# Designing an antibody Fv against a rat cubilin CUB domain

Target, a CUB domain of rat cubilin: CGGILSGTQGTFAYHSPNDTYIHNVNCFWIVRTDEEKVLHVTFTFFDLESASNCPREYLQIHDGDSSADFPLGRYCGSRPPQGIHSSANALYFHLYSEYIRSGRGFTARWEAK

Starting Fv: VH: EVTLKESGPALVKPTQTLTLTCTFSGFSLSTSGRGAGWIRQPPGKALEWLANILWNDKKQYNPSLKNRLTISKDTSKNQVVLTMTNMDPVDTATYYCARAVQILFDVWGQGTMVTVSS VL: DIQMTQSPSSLSASVGDRVTITCLASEDIYDQLAWYQQKPGKAPKLLIYATFMLHSGVPSRFSGSGSGTDYTLTISSLQPEDFATYYCQQYYPFTATFGGGTKVEIK

The site lies mostly on target loops. VH V101, VH L104 and VL Y49 gather around target F70, while VH Q102 hydrogen-bonds to target D63, H85 and S87. In CDR-L1, VL D28 and D31 form salt bridges with target R79, and VL Y30 lies against R79 and Q82.

Binder residues are marked VH or VL, and unmarked residues belong to the target. Numbering runs sequentially along each chain. All structures and binding effects here, however plausible, are computed and have not been measured. Each step mutates the parent, meaning the best design so far.

## 1. VL position 30, Y to L

The mutation is Y to L at VL position 30, where the tyrosine rests against R79 and Q82. Following it, the target is predicted to be bound worse than by the parent, so the tyrosine stays.

Leucine keeps Q82 but loses R79, and VL Y92 also parts from Q82. A short aliphatic side chain probably covers the arginine less well than a flat ring.

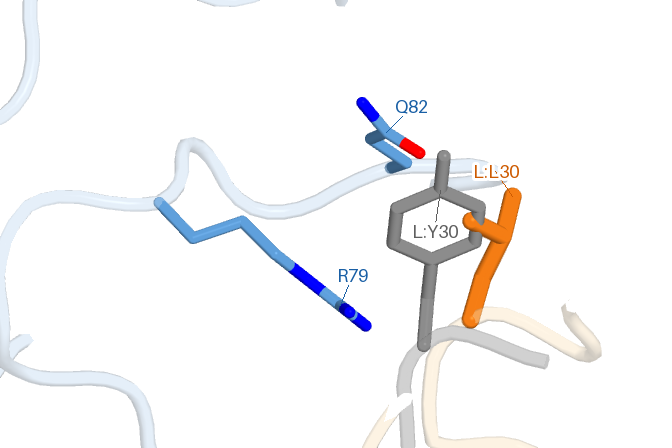
Y to L at VL position 30, with the old side chain gray, the new one orange, and target R79 and Q82 blue. In every panel, a dashed line is a polar contact in that particular model; a bond that most other predictions lack is treated as absent in the text.

## 2. VL position 30, Y to D

Y to D at VL position 30 puts an acid in place of the ring beside R79 and Q82. The modelled result is a regression, and the parent stands.

Aspartate touches Q82 and hydrogen-bonds to its backbone, but forms no salt bridge with R79. VL Q32 and VL Y92 lose their own contacts with Q82. Opposite charge alone does not seem to replace the ring.

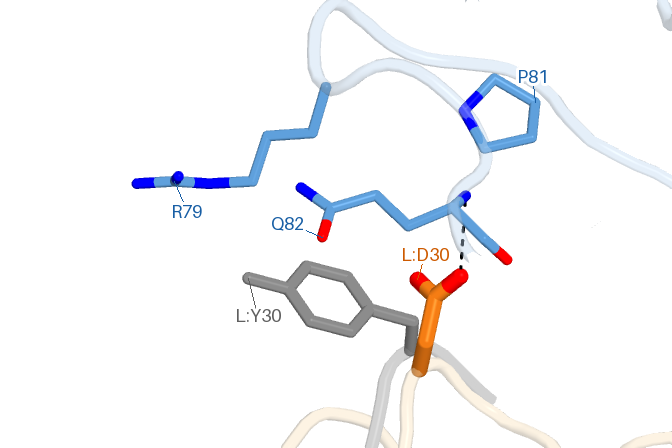
Y to D at VL position 30, with target R79, P81 and Q82.

## 3. VL position 30, Y to W

Y to W at VL position 30 enlarges the ring that meets R79 and Q82. Predicted affinity improves, and this design becomes the parent.

Tryptophan keeps both partners, and VL Q32 gains a hydrogen bond to the G83 backbone. The indole probably offers a broader face to the planar arginine and glutamine side chains.

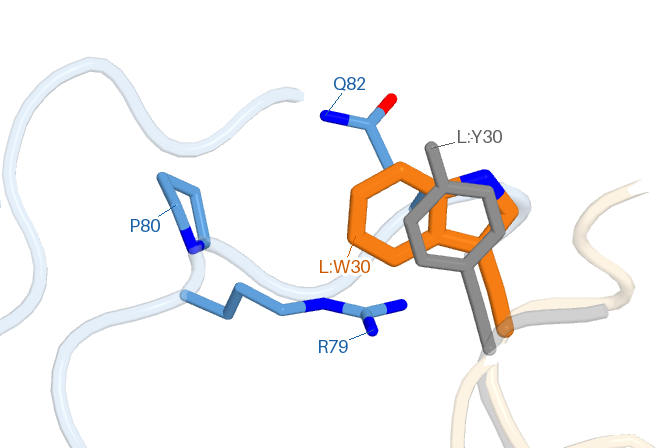
Y to W at VL position 30, with target R79, P80 and Q82.

## 4. VH position 33 and VL position 30

This step combines G to S at VH position 33 with W to L at VL position 30. The glycine grazes S87 and A88, and the tryptophan covers R79 and Q82. With both mutations, the target is expected to be bound less well than by the parent, and neither is kept.

Serine remains at the fringe, while leucine again lacks R79. VH Q102 loses its bonds to D63 and S87, and VL Y92 leaves Q82, although VL M53 reaches R74. The result fits step 1, but serine may share the cost.

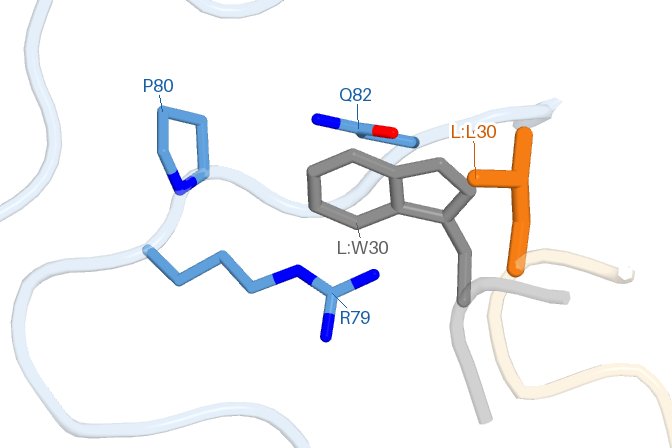
W to L at VL position 30, with target R79, P80 and Q82.

## 5. VL position 49, Y to D

Y to D at VL position 49 replaces a framework tyrosine lying against F70 and P71. The prediction is a large regression, so the parent is retained.

Aspartate touches only F70. VH Q102 trades its close fit against H85 for one against F70, and VL Q32 loses its bond to G83. Placing a charge against this hydrophobic patch probably costs hydration without supplying a partner.

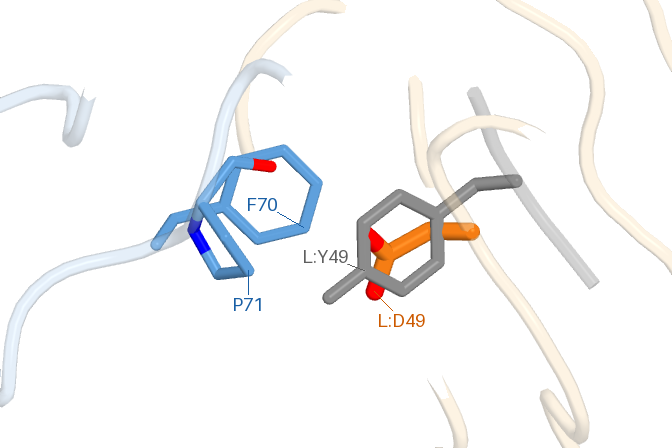
Y to D at VL position 49, with target F70 and P71.

## 6. VL position 93, P to E

P to E at VL position 93 changes a CDR-L3 proline that only brushes H85. Computed affinity worsens, and the proline stays.

Glutamate is just as peripheral, and VH Q102 no longer nestles against H85. The contacts explain little here, though proline may help hold the loop's shape.

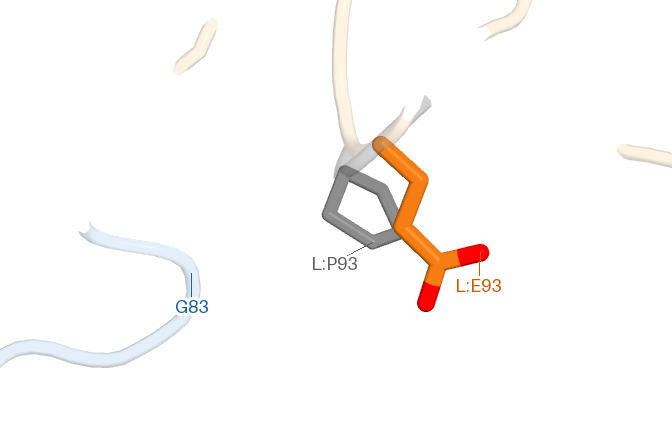
P to E at VL position 93, with target G83.

## 7. VH position 34 and VL position 52

R to E at VH position 34 accompanies F to Y at VL position 52. The arginine skims F70, and the phenylalanine sits against N53 and R74. Following these mutations, modelled binding is weaker than the parent's, and both are dropped.

Glutamate finds no lasting contact, and tyrosine only grazes N53 and R74. The added hydroxyl may displace the ring, but its effect cannot be separated from the charge reversal.

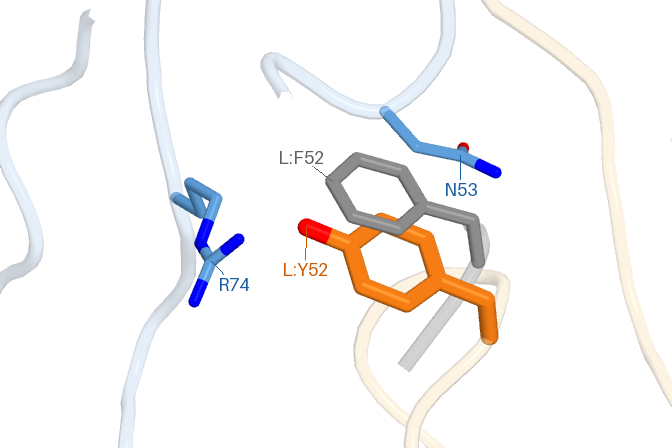
F to Y at VL position 52, with target N53 and R74.

## 8. VL positions 30 and 92

The mutations are W to Y at VL position 30, which meets R79 and Q82, and Y to L at VL position 92, which meets Q82 and G83. The pair is a predicted regression and is set aside.

The restored tyrosine holds R79 and Q82, but leucine has no stable partner, and VL Q32 loses its G83 bond. Undoing step 3 probably contributes, as may removing the ring at VL position 92.

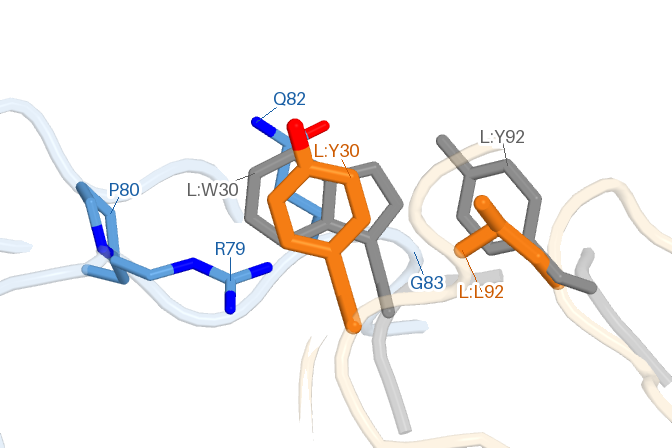
W to Y at VL position 30 and Y to L at VL position 92, with target R79, P80, Q82 and G83.

## 9. VL positions 30 and 53

W to D at VL position 30 comes with M to F at VL position 53. The tryptophan contacts R79 and Q82, and the methionine contacts P71. Expected affinity falls, leaving the parent unchanged.

Aspartate bonds to the G83 backbone, and phenylalanine spreads over P71, G73 and R74. Among other shifts, VL D28 loses its salt bridge to R79, VH W55 its bond to S87, and VL F52 its contact with N53. Given step 2, losing the indole is a plausible cause, but phenylalanine is untested alone.

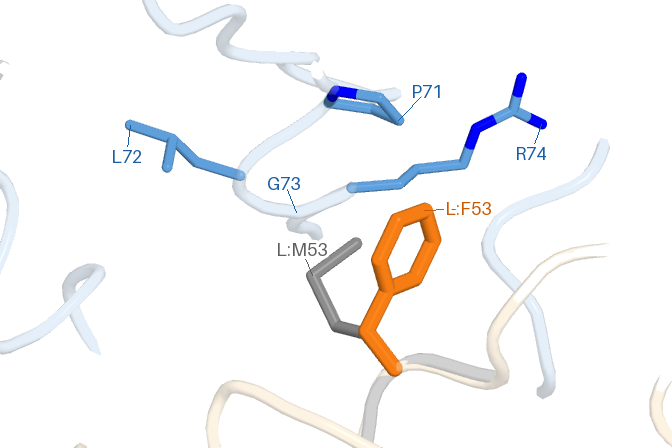
M to F at VL position 53, with the old binder overlaid on the new pose beside target P71, L72, G73 and R74.

## 10. VH position 33 and VL position 52

This step pairs G to T at VH position 33, at the edge of S87 and A88, with F to T at VL position 52, against N53 and R74. The target is then predicted to be bound worse than by the parent, so neither carries forward.

VH T33 reaches A88 and VL F94 gains H40, but VH Q102 loses its S87 bond. VL T52 merely brushes N53. The missing ring may outweigh the gains, though neither mutation is isolated.

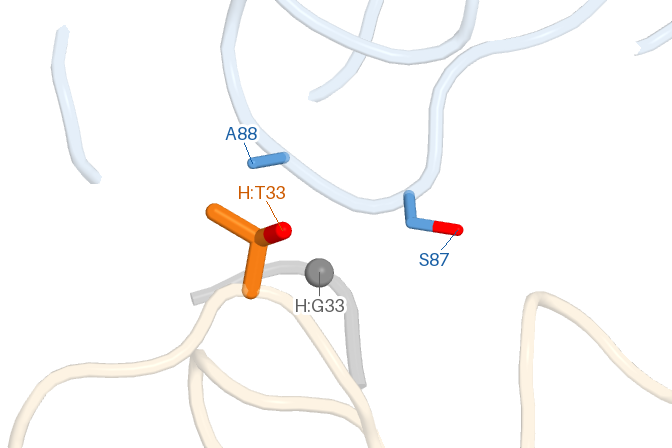
G to T at VH position 33, with target S87 and A88.

## 11. VL positions 30 and 96

W to Y at VL position 30, beside R79 and Q82, is joined by A to P at VL position 96, which has no consistent target contact. The computed outcome is a regression, and the parent stays.

Tyrosine now holds only Q82, VL Y92 loses Q82, and proline finds no partner. The smaller ring probably costs something, and proline might also disturb CDR-L3.

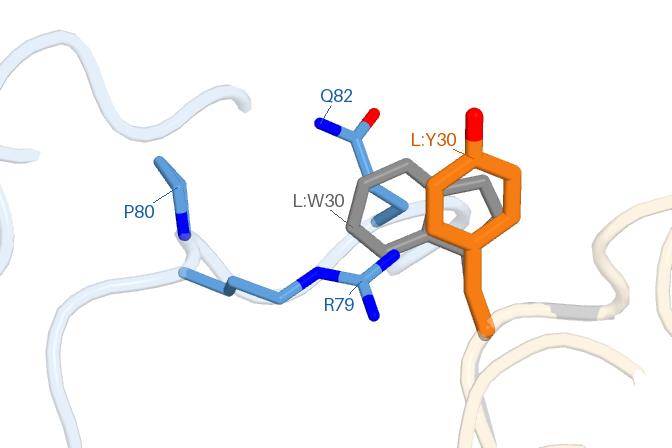
W to Y at VL position 30, with target R79, P80 and Q82.

## 12. VH position 33, G to P

G to P at VH position 33 replaces the CDR-H1 glycine that grazes S87 and A88. Modelled affinity improves, and VH P33 joins VL W30 in the parent.

Proline touches those residues just as lightly, so contacts do not explain the gain. Its restricted backbone may steady the loop in a shape suited to binding.

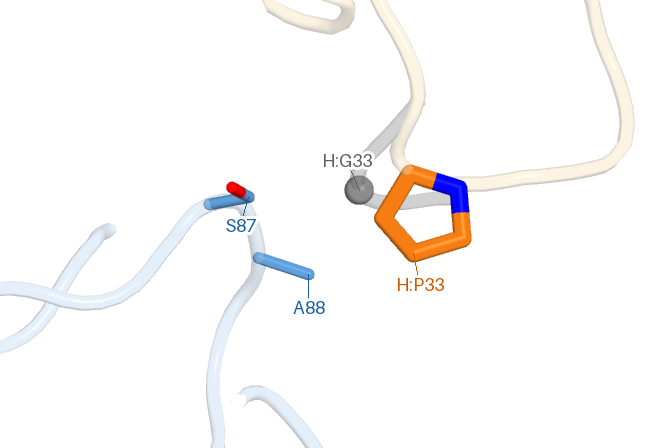
G to P at VH position 33, with target S87 and A88.

## 13. VH position 102, Q to Y

The mutation is Q to Y at VH position 102. In the current parent, this CDR-H3 glutamine lies against H85 and hydrogen-bonds to its side chain and backbone. Following the change, predicted binding is far worse than the parent's, and glutamine is kept.

Tyrosine retains the backbone bond but leans on F70 and L72 instead of the histidine ring. VL Y49 loses a hydrogen bond to the P71 backbone. Hydrophobic bulk apparently cannot replace the polar fit to H85.

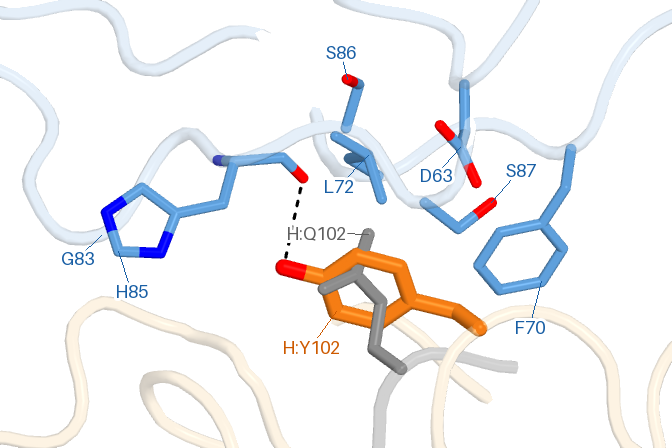
Q to Y at VH position 102, with target residues including F70, L72 and H85.

## 14. VH position 58, K to R

K to R at VH position 58 alters a CDR-H2 lysine with no steady partner on the target. The prediction shows essentially no change from the parent, which is retained.

Arginine just reaches V38, and VL Y49 loses its P71 backbone bond. Keeping the same charge at the rim seems to matter little in this setting.

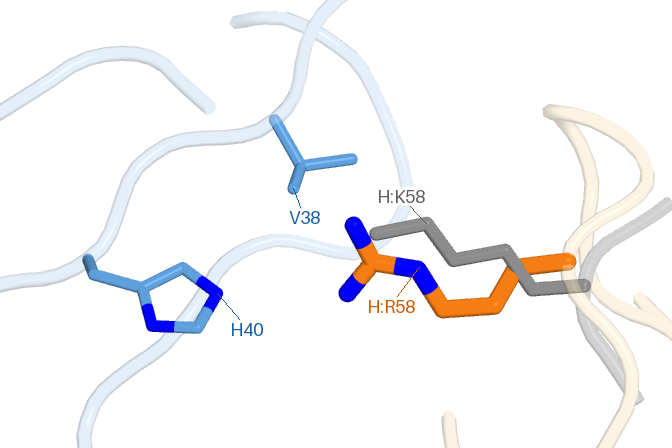
K to R at VH position 58, with target V38 and H40.

## 15. VH position 102, Q to S

Q to S at VH position 102 shortens the side chain that rests on and bonds to H85. Predicted affinity worsens, so glutamine stays.

Serine bonds to the H85 side chain and, through its own backbone, to S87. VH P33, VH N56 and VH V101 gain contact with A88, V38 and D63, respectively. Serine is probably too short to lie along H85 and reach its backbone as well.

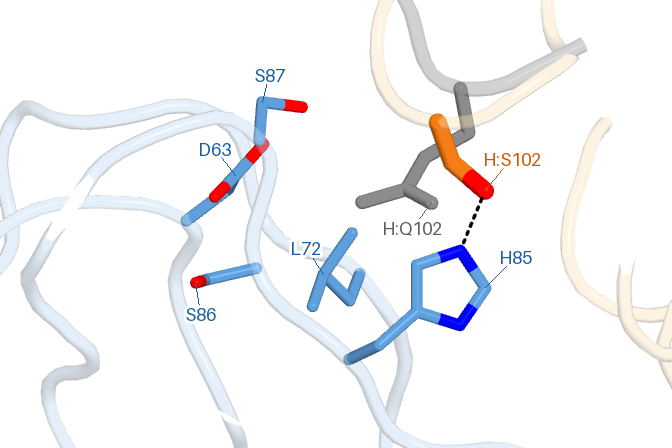
Q to S at VH position 102, with target residues including D63, H85 and S87.

## 16. VH positions 56 and 58

N to R at VH position 56 is combined with K to R at VH position 58. The asparagine skims V38, and the lysine makes no lasting contact. The pair is a predicted improvement on the parent, and both are kept.

VH R56 settles against E36, while VH R58 lies on V38 and hydrogen-bonds to the backbones of E36 and K113. Added positive charge may suit the acidic E35 and E36, although no salt bridge appears. Since VH R58 alone changes little, the gain seems to need VH R56, by itself or in cooperation.

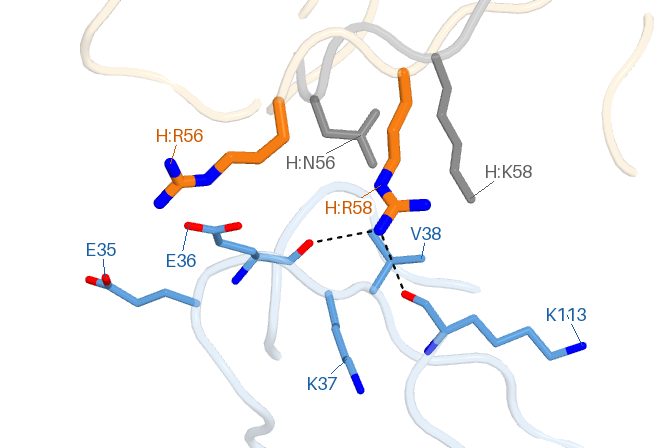
N to R at VH position 56 and K to R at VH position 58, with target E35, E36, K37, V38 and K113.

## The resulting design

The best design comes from step 16: VH: EVTLKESGPALVKPTQTLTLTCTFSGFSLSTSPRGAGWIRQPPGKALEWLANILWRDRKQYNPSLKNRLTISKDTSKNQVVLTMTNMDPVDTATYYCARAVQILFDVWGQGTMVTVSS VL: DIQMTQSPSSLSASVGDRVTITCLASEDIWDQLAWYQQKPGKAPKLLIYATFMLHSGVPSRFSGSGSGTDYTLTISSLQPEDFATYYCQQYYPFTATFGGGTKVEIK

It carries VL W30, VH P33, VH R56 and VH R58. Its interface is modelled with confidence, and it is predicted to bind far better than the starting Fv.

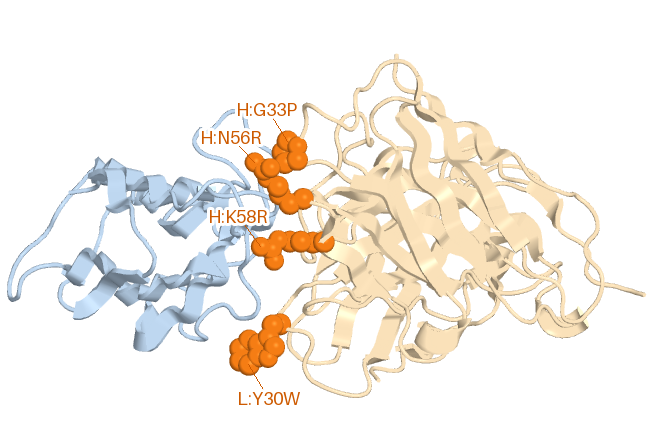
The whole final complex, with the target pale blue, the binder pale orange and the side chains that differ from the start as orange spheres.

## What this target wants

The predictions favor a broad aromatic face at VL position 30 against R79 and Q82: tryptophan over tyrosine, and tyrosine over leucine or aspartate. They favor glutamine at VH position 102 to engage H85, and tyrosine at VL position 49 over F70 and P71, supported by hydrophobic VH V101 and VH L104. VL F52 and VL Y92 also look worth keeping, although each is changed only alongside another mutation.

At the rim, the predictions favor proline at VH position 33 and paired arginines at VH positions 56 and 58, facing E36, V38 and K113. They weigh most heavily against aspartate at VL position 49 and tyrosine at VH position 102, and also against serine at VH position 102 and glutamate in place of VL P93.